The target is the ribonuclease VapC from Alphaproteobacteria.

Target sequence: MIAADTSAVLHFLHGFDGPSRPAVRQALRDERLVLPPLVLTELLSAPSPESDLDGLLAAAPLVPVIDGYWERAALNRRALAMRGLKARLADALIAQSCIDAGIPLISGDPDFRHFAAHCGLKLAQ

Starting minibinder sequence: MTPEEEEKLIRNNIEVLKYFHPELSDEEAERLVREAFRKGKEQGGDVRAAFLREKDKVSKALRAR

This is the structural model for those sequences.
């Protein structure tokens, strides 16, 4: 199983070139793509939702929220902030879904490197 | 965009359209995506955004069949 963040999903749907696109494409072909729940919320809340989004959401199940998820995300975010590192709430919640499940994340967002360095996130690239 | 960048965007979107609409032949998927790109480019302004809007109309029409 492999997860993708919101921007990686949108880059795939939009056909934008970059390293996230081949990874998302391959994960979909192999039926291994899963979505952090926050990514679902971000995709559905876009003002102009993509018409192919329904097909994507049918192909990619959600990562489950397990006991302590919210507290662990909060602690990881605070730990990065105490190091002076950027840690947006949305990124902490996305990273925590992957950390809890023990699965790598596809993302082009460089801020996830901080979660990989200090919080046990695995990056697919 | 350079012509190389445009061609890559078109080819990537042919792939995406075929993924969600596997009933399309290669020839039909290419025709639909290239037409959407032509229509988007004719609108002026942001070519990527206009192309994606035209491609979205194609996807909606295919789902309604």
């Amino acid at each position: 199983m492999i997860a993708a963040d919101t921007s990686a999903v949108l880059h795939f749907l939009h056909g934008f070139d970059g390293p996230s696109r081949p990874a998302v494409r391959q994960a979909l072909r192999d039926e291994r793509l899963v979505l952090p729940p926050l990514v679902l919320t971000e995709l559905l809340s876009a003002p102009s939702p993509e018409s192919d989004l329904d097909g994507l959401l049918a192909a990619a199940p959600l990562v489950p929220v397990i006991d302590g998820y919210w507290e662990r995300a909060a602690l990881n975010r605070r730990a990065l902030a105490m190091r002076g590192l950027k840690a947006r709430l949305a990124d902490a919640l996305i990273a925590q879904s992957c950390i809890d499940a023990g699965i790598p994340l596809i993302s082009g967002d460089p801020d996830f490197r901080h979660f990989a360095a200090h919080c046990g996130l695995k990056l697919a690239q | 965009m350079t012509p190389e960048e445009e061609e890559k965007l078109i080819r990537n979107n042919i792939e995406v359209l075929k993924y969600f609409h596997p009933e399309l032949s290669d020839e039909e998927a290419e025709r639909l995506v290239r037409e959407a790109f032509r229509k988007g480019k004719e609108q002026g302004g942001d070519v990527r955004a206009a192309f994606l809007r035209e491609k979205d109309k194609v996807s909606k029409a295919l789902r309604a069949r």

All structures and binding changes described here are computational predictions, and none has been checked by experiment.

The first variant carries L52F and K60M in binder helix 3, where L52 rests against target H14 and F16, and K60 against target S51. It is a far poorer predicted binder, with no reliable bound structure. Phenylalanine may crowd the space that leucine fills, though either mutation could be responsible. The starting design remains the parent, the best design so far.

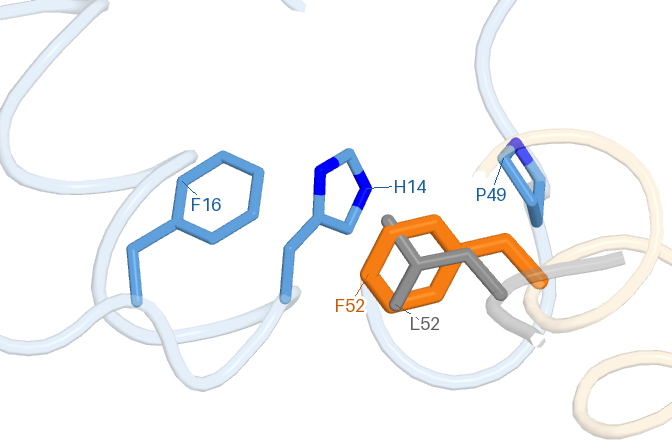
L52F beside target H14, F16 and P49, with the old side chain gray, the new one orange and target residues blue. These views use one predicted model apiece and draw its polar contacts as dashes; the text counts only contacts that most of the models share.

Next come N13Y in helix 1 and K60R. N13 hydrogen-bonds to the backbone of target H14, while K60 lies against target S51. Predicted affinity is much lower, and the binder's placement becomes uncertain. A long aromatic side chain probably cannot reproduce asparagine's short-range bond, although K60R may also contribute.

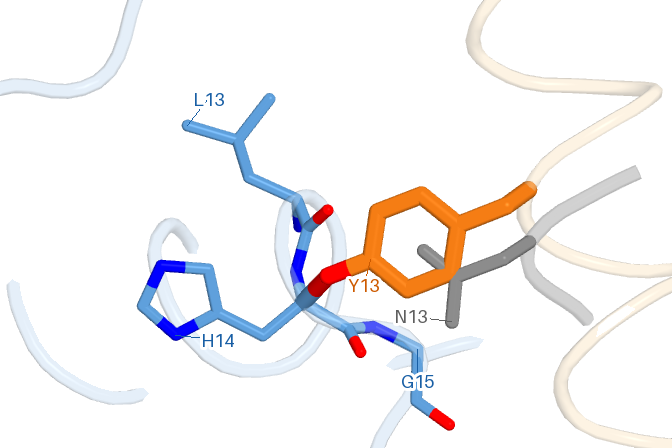
N13Y with target L13, H14 and G15.

N13G removes that same asparagine side chain, joined by R48K and R63S in helix 3. R48 only grazes target F16, and R63 brushes target S51 and G55. Together they are predicted to destabilize the complex severely, and no dependable arrangement emerges. Glycine may loosen helix 1 as well as forfeit the hydrogen bond, but its effect is not isolated.

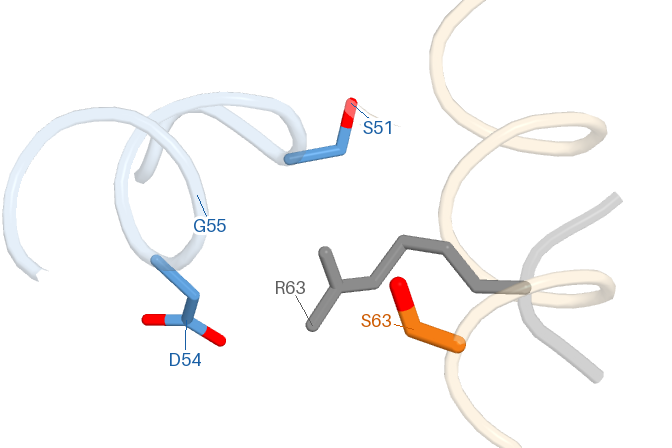
R63S near target S51, D54 and G55.

L9K and V16F alter helix 1, where L9 contacts target F16 and V16 contacts target F12. This variant is expected to be a much weaker binder, and its contacts cannot be assigned. Plausibly, lysine brings charge to a nonpolar surface, or phenylalanine overfills the space for valine.

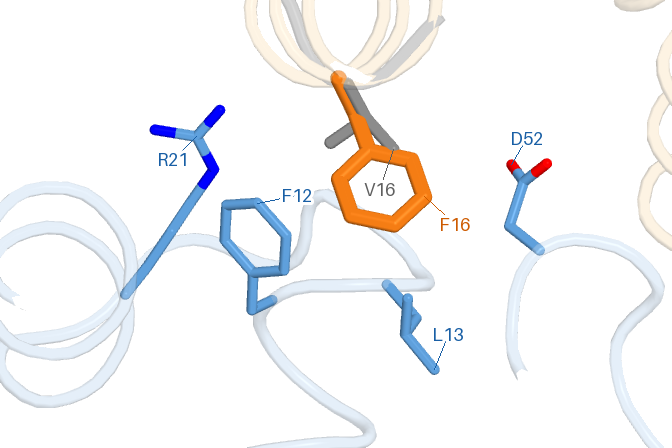
V16F laid onto the parent's pose, with target F12, L13, R21 and D52.

N12H stands alone in helix 1. N12 hydrogen-bonds to the backbone of target G15 and nestles against that glycine and target R21. The mutation is computed to be highly unfavorable, leaving no trustworthy binding mode. Histidine can form hydrogen bonds, but its ring likely presents them in a geometry unsuited to this loop.

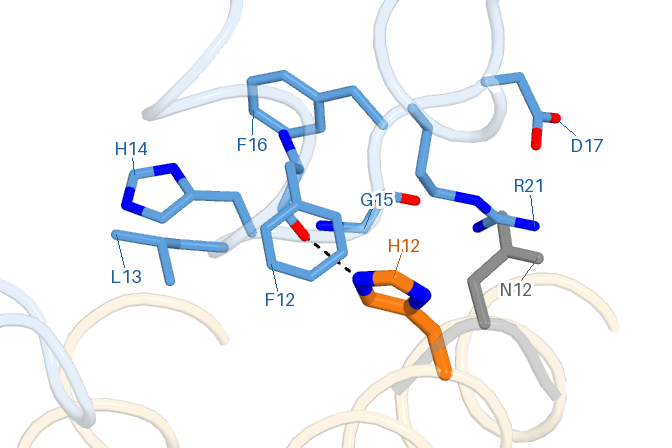
N12H among target F12 through D17 and R21.

N12T puts a smaller polar residue at the same site beside target G15 and R21. Predicted affinity is far lower, and the binder finds no convincing position. Threonine's hydroxyl may fall short of the target backbone, and its branched side chain is a mediocre fit for a helix.

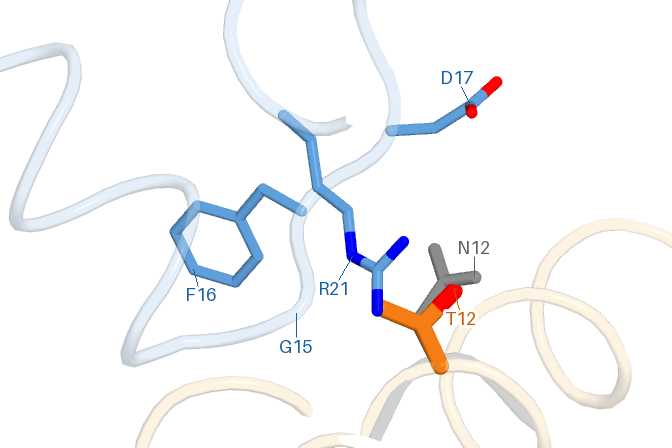
N12T overlaid on the parent's pose, with target G15, F16, D17 and R21.

R63K keeps the positive charge near the end of helix 3, where arginine skims target S51 and G55. The variant is a better predicted binder and becomes the parent. K63 hydrogen-bonds to the backbone of target S51, suggesting that its compact amine fits where arginine's broad tip does not.

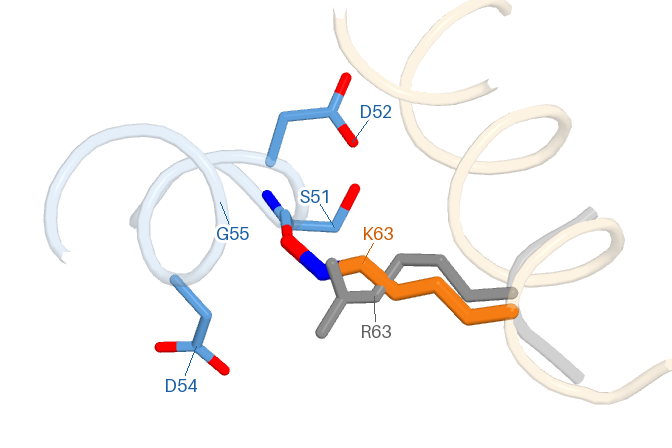
R63K with target S51, D52, D54 and G55.

E15D and E23Q follow. In helix 1, E15 forms salt bridges with target R21 and R25, whereas loop residue E23 has no lasting target contact. The pair is predicted to stabilize the complex, and both are carried forward. D15 keeps those bridges, adds one to target R29 and leans on R25, while binder S59 gains a hydrogen bond to target S51. An acid suits this arginine cluster, but neither mutation can be credited alone.

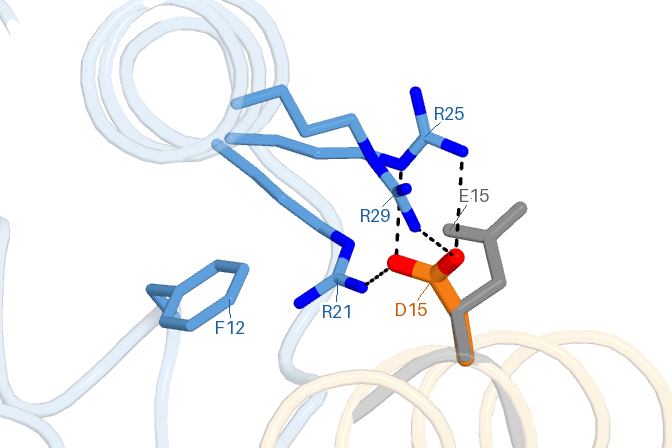
E15D facing target F12, R21, R25 and R29.

N12I, N13R and Y19I all lie in helix 1. The asparagines bond to the backbone of target G15 and H14, and Y19 sits against target L28. The combination is computed to be strongly unfavorable, with no credible docked structure. Disrupted backbone hydrogen bonds are a likely cause, though losing the tyrosine ring may matter too.

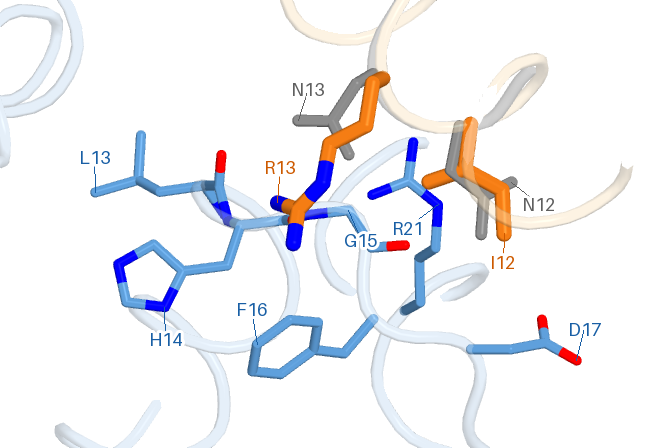
N12I and N13R laid onto the parent's pose, with target L13 through D17 and R21.

Another variant combines R48V and A50N in helix 3 with R65Q at the tail. R48 now rests on target F16, while the others make no persistent target contact. Predicted affinity is higher, so all three mutations enter the parent. V48 still touches target F16, and N50 and Q65 stay out of the interface. Valine is a reasonable partner for an aromatic ring, but the unchanged contacts do not explain the gain.

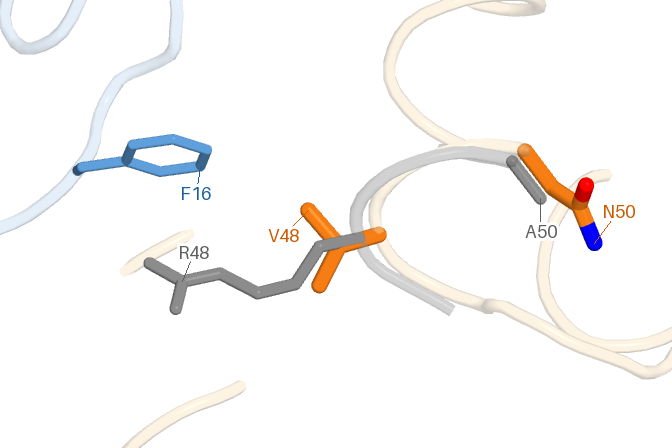
R48V and A50N with target F16.

N12I is now tried alone, replacing the amide that bonds to target G15 with a hydrocarbon. The result is a much poorer predicted binder. I12 touches target G15, D17 and R21 without hydrogen bonding. Binder L9, N13 and V16 also lose their respective contacts with target F16, H14 and F12, suggesting that N12 helps seat this whole stretch of helix.

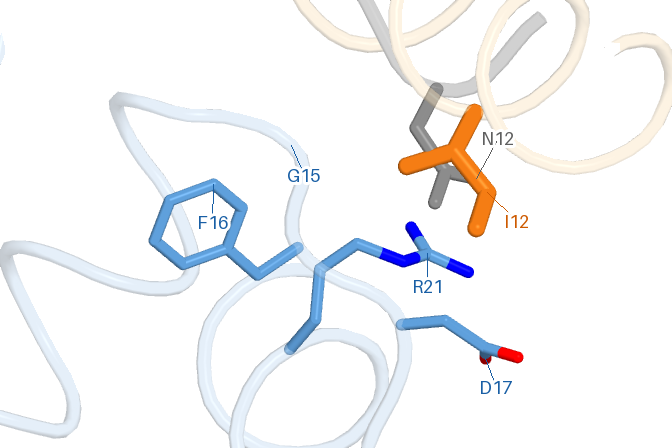
N12I beside target G15, F16, D17 and R21.

N13Y, V16Q and K63N arrive together. N13 bonds to the backbone of target H14, and V16 meets target F12. In this parent, K63 supplements its bond to target S51 with salt bridges to target D52 and D54. The variant is expected to be a far weaker binder and cannot be placed reliably. Each mutation could remove a useful interaction, so the blame cannot be divided.

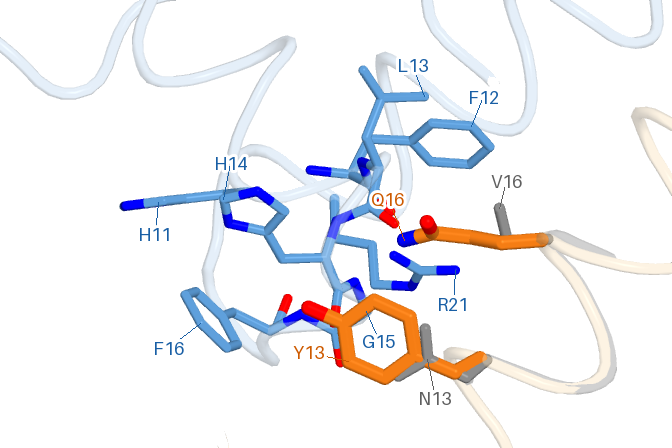
V16Q and N13Y overlaid on the parent's pose, with target H11 through F16 and R21.

D15E restores glutamate where aspartate pairs with target R21, R25 and R29. Predicted affinity is essentially unchanged, and the parent keeps D15. E15 retains the contacts with R21 and R25 but loses R29. That extra bridge therefore seems to add little, and the earlier gain from E15D with E23Q remains unexplained.

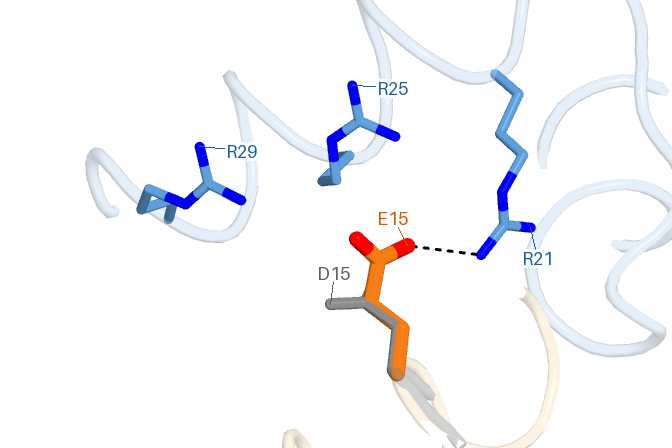
D15E facing target R21, R25 and R29.

K8T changes a helix 1 lysine lying against target D17, and E27A changes a helix 2 residue with no regular target partner. They are predicted to destabilize the complex greatly. The binder adopts a different pose, with T8 against target G15 and R21. A long, positive side chain near target D17 may help orient it, although an indirect effect of E27A is possible.

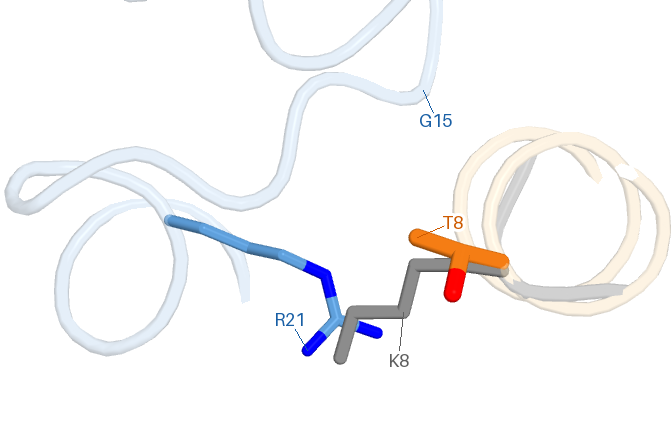
K8T with target G15 and R21, the old binder laid onto the new pose.

L9F, Y19M and K63L span helices 1 and 3. L9 touches target F16, Y19 contacts target L28 and bonds to its backbone, and K63 engages target S51, D52 and D54. The variant is a comparable predicted binder, so the parent stays. F9 reaches target G15 and F16, and M19 meets target F12 and L28. L63 disengages, and binder L52 loses target F16. New packing may offset the lost interactions.

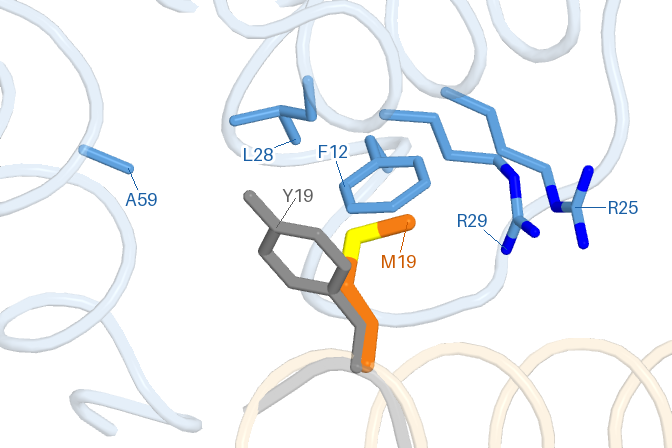
Y19M among target F12, R25, L28, R29 and A59.

N12E introduces an acid where asparagine bonds to the backbone of target G15 and lies against target R21. The mutation is computed to be very unfavorable. E12 gains a salt bridge to R21, but loses the G15 hydrogen bond and sits near the negative charge of target D17. Those costs apparently outweigh the new bridge.

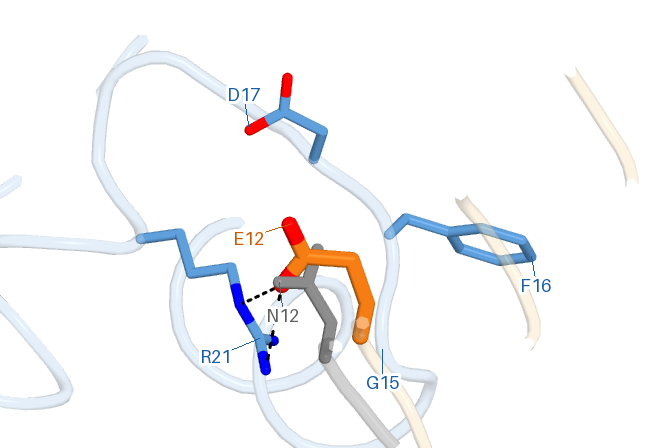
N12E with target G15, F16, D17 and R21.

The best design carries E15D, E23Q, R48V, A50N, R63K and R65Q. It is a far better predicted binder than the start, and its interface is modelled with confidence.

Final sequence: MTPEEEEKLIRNNIDVLKYFHPQLSDEEAERLVREAFRKGKEQGGDVVANFLREKDKVSKALKAQ

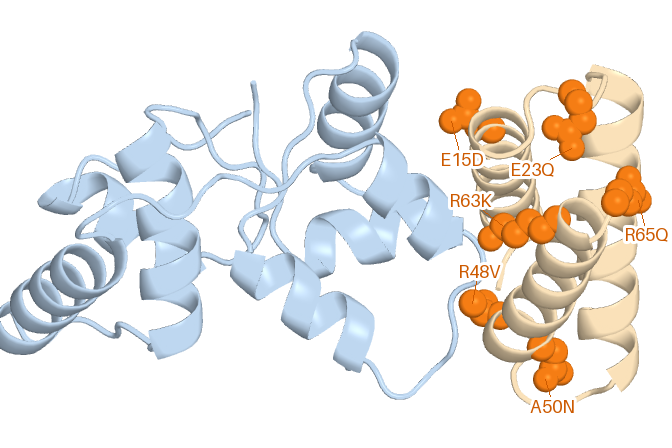
The final complex, with the target pale blue, the binder pale orange and side chains that differ from the start as orange spheres.

Against this target, the predictions favor a binder that hydrogen-bonds to the exposed backbone of target L13, H14 and G15, here through K55, N13 and N12. Asparagine at binder position 12 is the clearest preference, since histidine, threonine, isoleucine and glutamate each sharply lower predicted affinity. N13 and K8 also seem worth keeping, though they change only alongside other mutations.

Around these bonds, the favored designs place nonpolar side chains: L9, V48 and L52 on target F16, V16 on target F12, and the ring of Y19 on target L28. Binder F20, never varied, covers a patch that includes target F12, L13 and L56. At the edges, the predictions favor either acid at binder position 15, facing target R21 and R25, and lysine over arginine at 63, joining binder D56, S59 and K60 around target S51 to D54. They argue against trading a backbone hydrogen bond for a salt bridge beside a like charge and, more tentatively, against charge at binder position 9, polarity at 16, or extra bulk at 16 and 52.